# A minibinder for tapeworm eIF4E, mutation by mutation

Our target is the EIF-4F 25 kDa subunit, or eIF4E, from Eucestoda: MLHFNFSWNFYVFSYGLGRAWEESMQKIVTFSTVEHFWSIMFHTLPPSEIANGTDLYVFKDGIQPMWEDPKNQHGGRWLINYTHDIHDPYWEELLMLIVGNSWDTEQESEEICGAVFQPRARGVKISLWTSDCEDEESIMRIGRRVKEVLNYPDRLLYQTVQQQQNAPKGQDLAQGKYFV

We start from this 72-residue minibinder: SDELLEDLREIMKVGKEVSAEVKKERGGSSSQFTDKEVEEILKETFDIMMKDPKYAEKLKGYKNYDFSKVFQ

A model of the two together, with the target as the first chain:
């Protein structure tokens, strides 16, 4: 039996009229083994077929998938933003990277919080959340590794939780604290 | 570890190829399968992968896995 270094929670977020955010965020399963992860991935729709406005979250057990969690409050995210016209495996590769724990150092591994998949009519956002937005060395290593593993052709931006909270409503941030 | 990442990539790649053939033989697109059919496709895919010693070794602890309980 092949175990991951961490247990992970898989959540689905669905927007619904009149629903509180907490009622829209549903924890589906906790997993910590290769076969369980494999089964989840084949039991769910391919990323390209997931309905716009249905968000997927995969976070370490013990970290809530919200900015308010102590592990997330002082962190940020590496952001991948692309169009639906590209056939790509980016979400699945990111998940394999984080559950496979393929980082250079233990500090990089400990700073990983989770990943988010947000399909929208205008494009897809994929994010990797980390816990310490001031740890430039780890953040840059994580970002370079993400770009390498995904073979992503464009620049990635790292945005702090504070930057995201301060962003004008409905606008994508063009800048970040770090980039790779 | 890098080794686990590569194992995951290989299992996922082969699993997708096998699953695609299983789906094709059942005559439908992936968006038209019922939940029960998805479970049957997953089990058939797993059984095919278990016949290859390379993948059987990586998955052998789950020979009798009940795929109807994936989200348990």
């Amino acid at each position: 039996m092949l175990h991951f270094n961490f247990s992970w929670n898989f959540y689905v977020f669905s927007y619904g009229l009149g629903r509180a955010w907490e009622e829209s965020m549903q924890k589906i399963v906790t997993f910590s083994t290769v076969e369980h992860f494999w089964s989840i991935m084949f039991h769910t729709l391919p990323p390209s077929e997931i309905a716009n406005g249905t968000d997927l979250y995969v976070f370490k057990d013990g970290i809530q998938p919200m900015w308010e969690d102590p592990k997330n409050q002082h962190g940020g995210r590496w952001l991948i933003n692309y169009t639906h016209d590209i056939h790509d495996p980016y979400w699945e590769e990111l998940l394999m990277l984080i559950v496979g724990n393929s980082w250079d150092t233990e500090q990089e591994s400990e700073e990983i919080c989770g990943a988010v998949f947000q399909p929208r009519a205008r494009g897809v956002k994929i994010s990797l959340w980390t816990s310490d937005c001031e740890d430039e060395e780890s953040i840059m290593r994580i970002g370079r590794r993400v770009k390498e593993v995904l073979n992503y052709p464009d620049r990635l931006l790292y945005q702090t939780v504070q930057q995201q909270q301060n962003a004008p409503k409905g606008q994508d941030l063009a800048q970040g604290k770090y980039f790779v | 570890s890098d080794e686990l990442l590569e194992d995951l990539r290989e299992i996922m790649k082969v699993g997708k190829e096998v699953s695609a053939e299983v789906k094709k033989e059942r005559g439908g697109s992936s968006s038209q399968f019922t939940d029960k059919e998805v479970e049957e496709i997953l089990k058939e895919t797993f059984d095919i992968m278990m016949k290859d010693p390379k993948y059987a070794e990586k998955l052998k602890g789950y020979k009798n896995y009940d795929f109807s309980k994936v989200f348990q």

The site is mostly helical. The target offers a hydrophobic surface built from F4, V34, F37, W38, F42 and M96, bordered by the charged E35, E49, E92, E93 and R145. Binder helix 1 lies along that surface, while helices 2 and 3 reach the target around W38, S39 and H43.

Nothing here is measured: structures and binding effects alike are computational predictions. Each round mutates the binder and compares it with the parent, the best design so far.

## S1L+K58V

The predicted grip of S1L+K58V on the target loosens sharply, so the parent stays. Binder S1 makes backbone hydrogen bonds with target G100 and N101, while binder loop residue K58 only grazes target L2. The variant cannot be placed reliably. Leucine could make the same backbone bonds, so these contacts don't explain the drop.

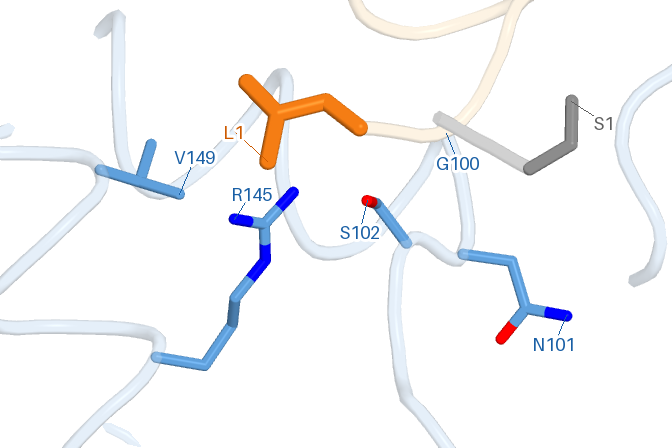
S1L laid onto the parent's pose near target G100, N101 and S102, with the old side chain gray, the new one orange and target residues blue. Dashes in these pictures mark polar contacts in a single prediction; the discussion ignores those that don't recur across predictions.

## L8I

Predicted affinity after L8I: about unchanged, and we keep the parent. From helix 1, both side chains nestle among target F4, V34, F37 and M96. Isoleucine also reaches target V99, but binder L5 loses target V149 and other contacts reshuffle. The gains and losses may cancel.

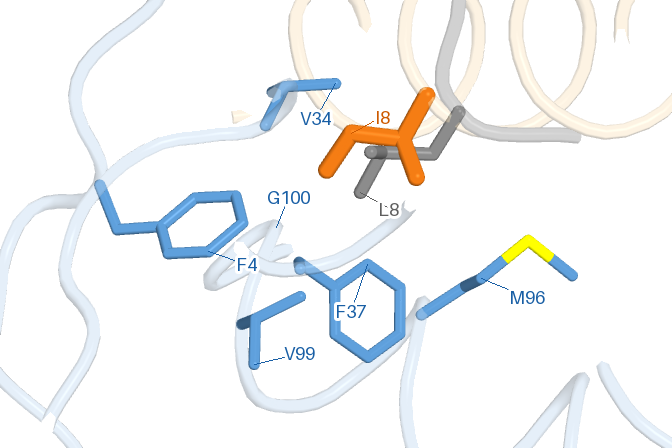
L8I among target F4, V34, F37, M96 and V99.

## M12I+K16L

The thing to know about M12I+K16L is that it greatly weakens the modelled interaction, so we drop it. In helix 1, M12 rests against target M41, F42 and M96, and binder K16 forms a salt bridge with target E92. The variant has no dependable pose. Branching at position 12 may fit poorly, and leucine cannot form the bridge, but we can't separate those effects.

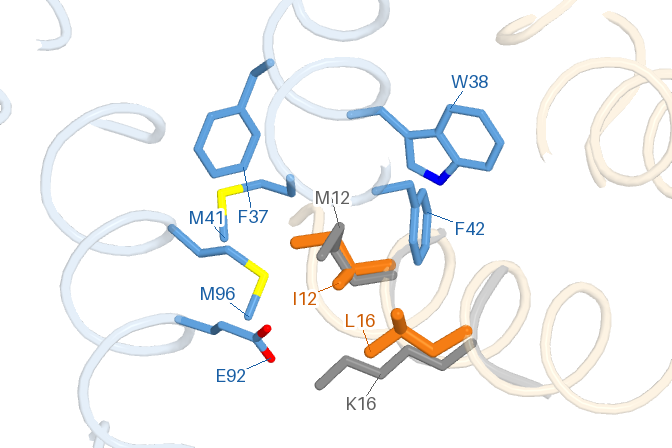
M12I+K16L laid onto the parent's pose near target M41, F42, E92 and M96.

## D2L

Versus the parent, D2L is predicted to be the weaker binder and is set aside. At the start of helix 1, D2 hydrogen-bonds to target S102 and pairs with the positive target R145. Leucine merely brushes that serine. This polar edge seems to reward a carboxylate.

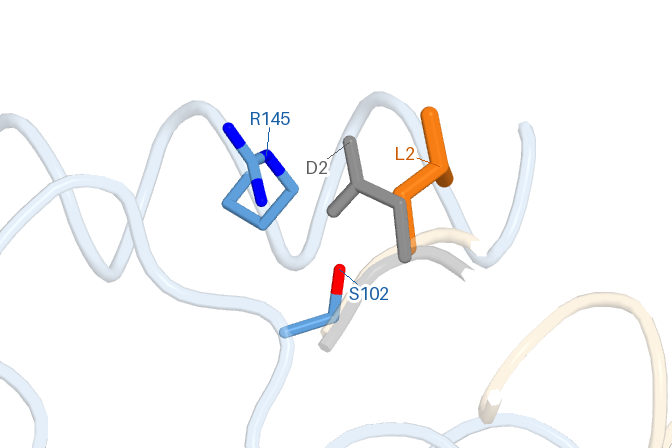
D2L beside target S102 and R145.

## K16A

In silico, the affinity of K16A declines relative to the parent, so lysine stays. It reaches from helix 1 to lie against target F42 and bridge to target E92. Alanine makes no lasting contact. No other contacts change, which suggests that the long side chain contributes here.

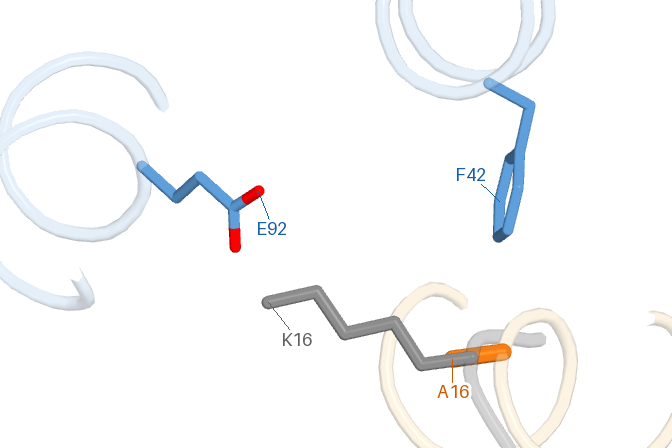
K16A near target F42 and E92.

## I11T+Y65K

Consider I11T+Y65K, which is expected to worsen binding and is not kept. In helix 1, threonine preserves I11's contact with target W38 but not the backbone hydrogen bond. Binder loop residue Y65 skims target H36 and S39, and lysine skims only the histidine. The pose shifts, and binder L8 loses target F4 and V34. Disturbed hydrophobic packing is a plausible cause, arising from either mutation.

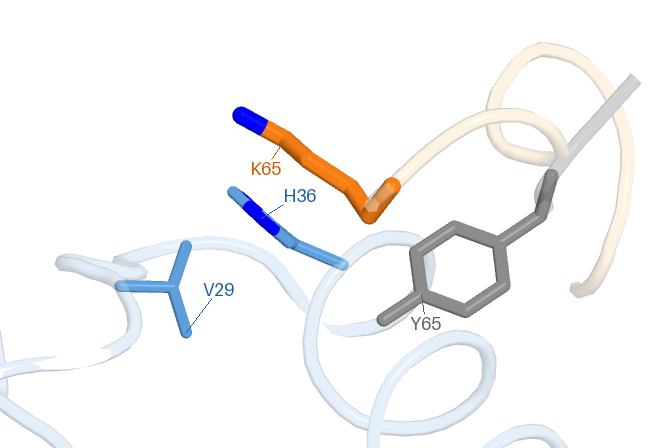
Y65K near target V29 and H36, with the parent laid onto the new pose.

## L42R+Y65F

The computed grip of L42R+Y65F loosens, and the parent stands. Binder L42, in helix 2, sits against target W38, S39 and F42. Arginine leaves the tryptophan and serine and hydrogen-bonds to the backbone of target F42, H43 and T44. In the binder's loop, F65 settles against target H36 and S39. The new contacts apparently don't repay the lost packing, though neither mutation is tested alone.

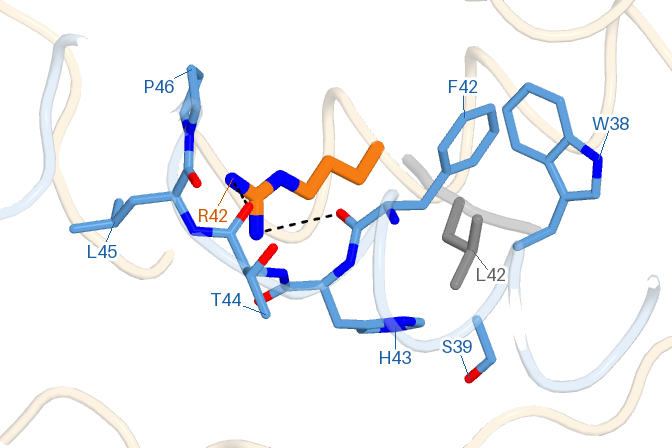
L42R along target W38, S39, F42, H43 and T44.

## S31N+T34S

Predicted affinity after S31N+T34S: improved, giving us a new parent. Both mutations lie in a binder loop. Before and after, position 31 only grazes target E49, and position 34 has no stable contact. Elsewhere, binder L59 picks up target E35, but the local contacts don't explain the gain.

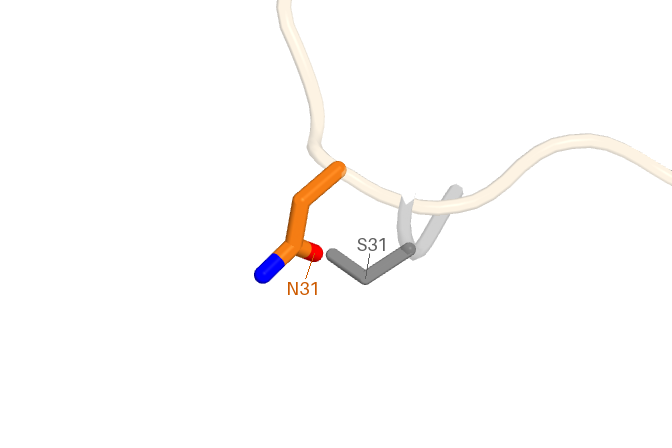
S31N with the earlier binder laid onto the new pose and no target residue close enough to draw.

## S1M+M12L

What to know about S1M+M12L is that it severely weakens the predicted interaction, so neither mutation is kept. In the parent, the terminal S1 bonds to the backbone of target G100 and N101, and binder M12 meets the hydrophobic patch around target M96. With no trustworthy pose for the variant, we cannot say which change matters.

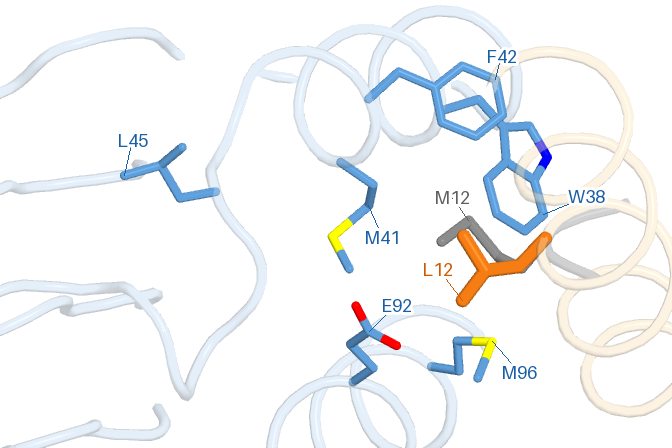
M12L near target W38, M41, F42 and M96.

## E10Q

Versus the parent, E10Q is predicted to be much the stronger binder, and it takes over as parent. Neither side chain at this helix 1 position holds onto the target, yet the pose shifts. Binder L8 and M12 gain target W38, and binder N31 hydrogen-bonds to target E49, while the methionine leaves target M41 and F42. Removing a negative charge may suit a site rimmed with glutamates, but any such effect is indirect.

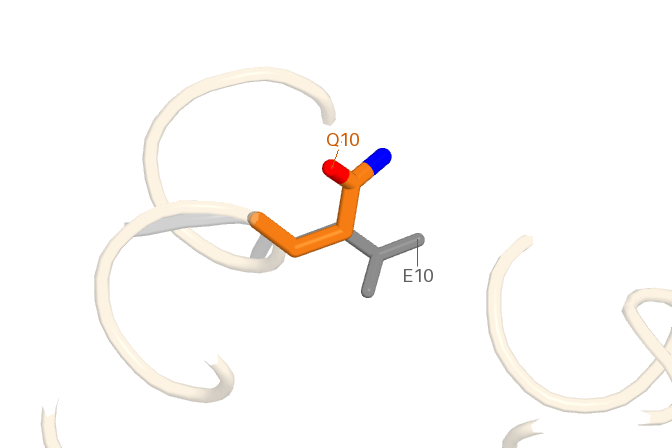
E10Q, with no target residue close enough to draw.

## R9K+Y62I

In silico, affinity falls steeply with R9K+Y62I, and we keep the parent. From helix 1, R9 bridges to target E93, hydrogen-bonds to the backbone of target V149 and leans on target M96. Lysine retains only the last. Binder loop residue Y62 lies against target M1 and E35, with hydrogen bonds to that glutamate and the target L2 backbone. Isoleucine just brushes target L2, and the pose shifts. Losing either the guanidinium or the phenol could be costly.

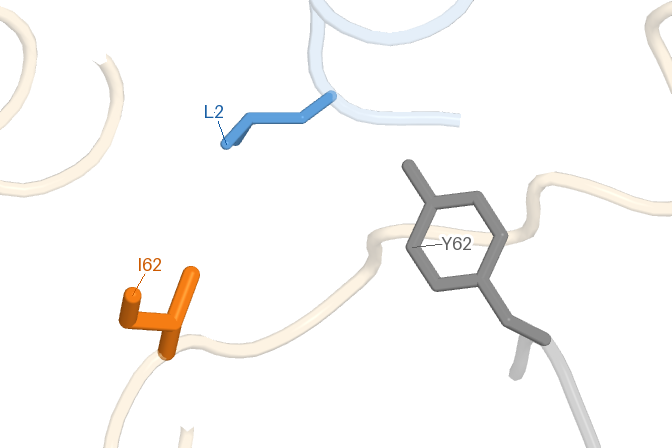
Y62I near target L2, with the parent laid onto the new pose.

## L8I+F67M

Consider L8I+F67M, which is predicted to worsen binding greatly and is dropped. In helix 1, isoleucine trades target W38 for F37 and V99. In helix 3, methionine loses F67's contact with target E35. L8I alone is about neutral in the starting design, which casts suspicion on F67M. But this parent's L8 touches target W38, so the same mutation may now cost more.

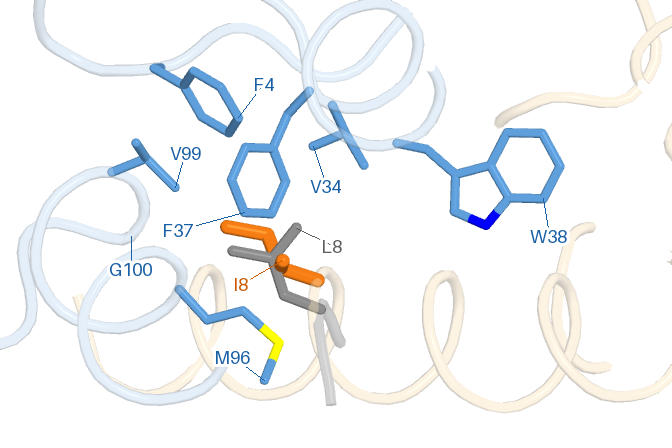
L8I among target F4, V34, F37, W38, M96 and V99.

## N31S+S34T

The modelled grip of N31S+S34T neither tightens nor loosens appreciably, so the parent keeps N31 and S34. This pair restores the original loop residues. Serine, like asparagine, touches target P46 and hydrogen-bonds to target E49, and position 34 skims target H43 either way. With E10Q present, either small polar residue seems adequate at 31.

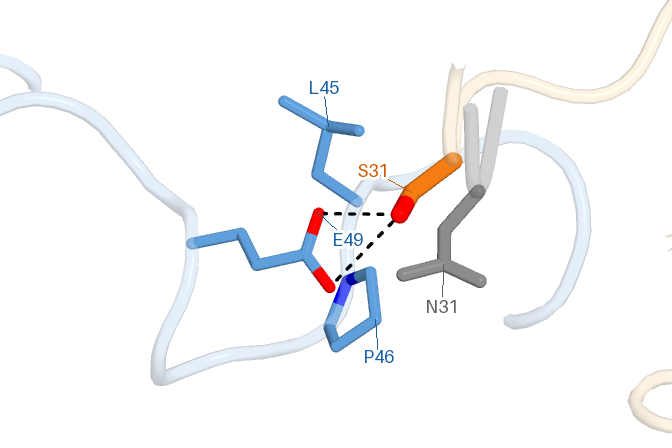
N31S beside target L45, P46 and E49.

## N31R+F71L

Computed affinity after N31R+F71L: greatly reduced, and the parent stays. In the loop, arginine gives up N31's contacts with target P46 and E49, despite its complementary charge. In helix 3, leucine loses F71's contact with target H43. Arginine may be too long, or leucine a poor substitute for a ring, or both.

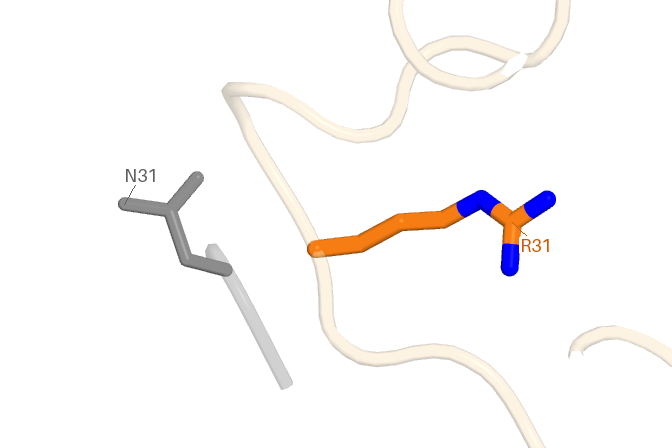
N31R with the parent laid onto the new pose and no target residue close enough to draw.

## K16N+Q32R

The thing to know about K16N+Q32R is that it leaves the predicted interaction much as it is, so we don't adopt it. In helix 1, asparagine loses the bridge to target E92 and only grazes target F42. In the loop, arginine keeps Q32's contact with target L45 but loses its hydrogen bond to the target H43 backbone. The bridge may be dispensable in this parent, or the arginine's charge may compensate.

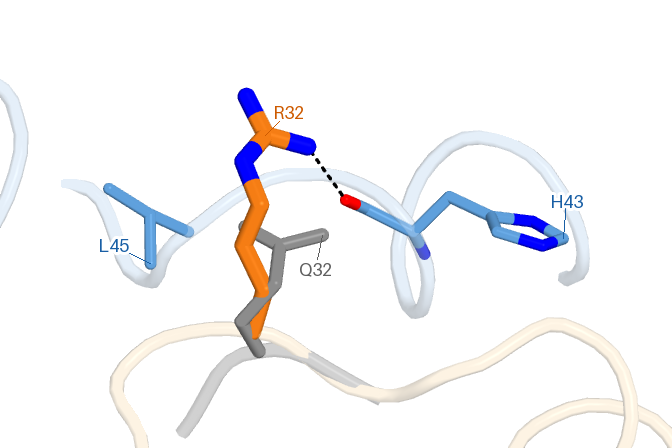
Q32R beside target H43 and L45.

## M12R+M50L

Versus the parent, M12R+M50L is predicted to be the stronger binder, and we carry it forward. In helix 1, M12 touches target W38, E92 and M96. Arginine still lies against target W38 and M96 and adds a salt bridge to target E93. Its aliphatic stem and charged tip plausibly suit this border between hydrophobic and acidic surface. Position 50, in helix 2, has no lasting contact either way, though M50L may contribute indirectly.

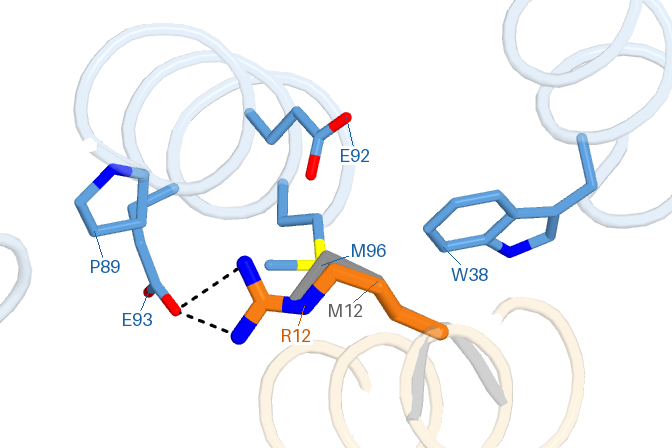
M12R among target W38, E92, E93 and M96.

## E10Q+M12R+S31N+T34S+M50L

The best design overall carries these mutations and is predicted to bind far better than the start, with a confidently modelled interface.

Here is its sequence: SDELLEDLRQIRKVGKEVSAEVKKERGGSSNQFSDKEVEEILKETFDIMLKDPKYAEKLKGYKNYDFSKVFQ

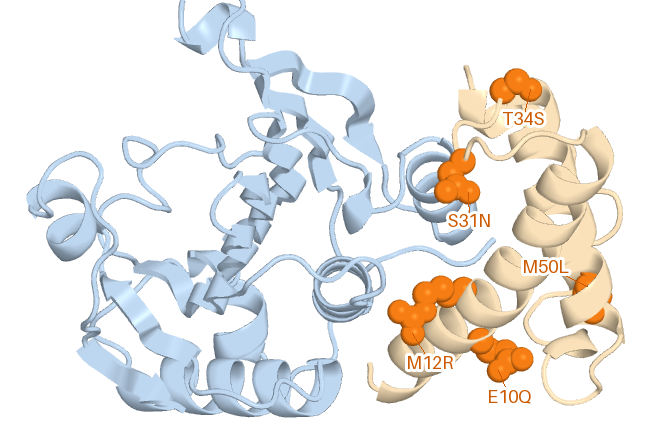
The final complex, with the target pale blue, the binder pale orange and side chains that differ from the start as orange spheres.

So what does this target want? The predictions favor a helix 1 with hydrophobic side chains at 4, 5, 8 and 11, covering the target around F4, W38 and M96. They favor complementary charges alongside: aspartate at 2 for target R145, and arginines at 9 and 12 for target E93. At 16, lysine facing target E92 fares better than alanine, though it may not be essential.

Beyond that helix, they favor leucine at 42 against target W38, a small polar residue at 31 for target E49, tyrosine at 62 and phenylalanine at 67 for target E35, and phenylalanine at 71 for target H43. Those preferences, like the ones at 9 and 12, rest on paired mutations and are less certain. Glutamine beats glutamate at 10 without any steady contact, so positions outside the interface deserve attention too.

The predictions argue against replacing the acid at 2 with a hydrophobe. More tentatively, they disfavor bulky hydrophobes at 1, branched ones at 12, arginine at 31 or 42, and removing the binder's aromatic rings at the edge of the site.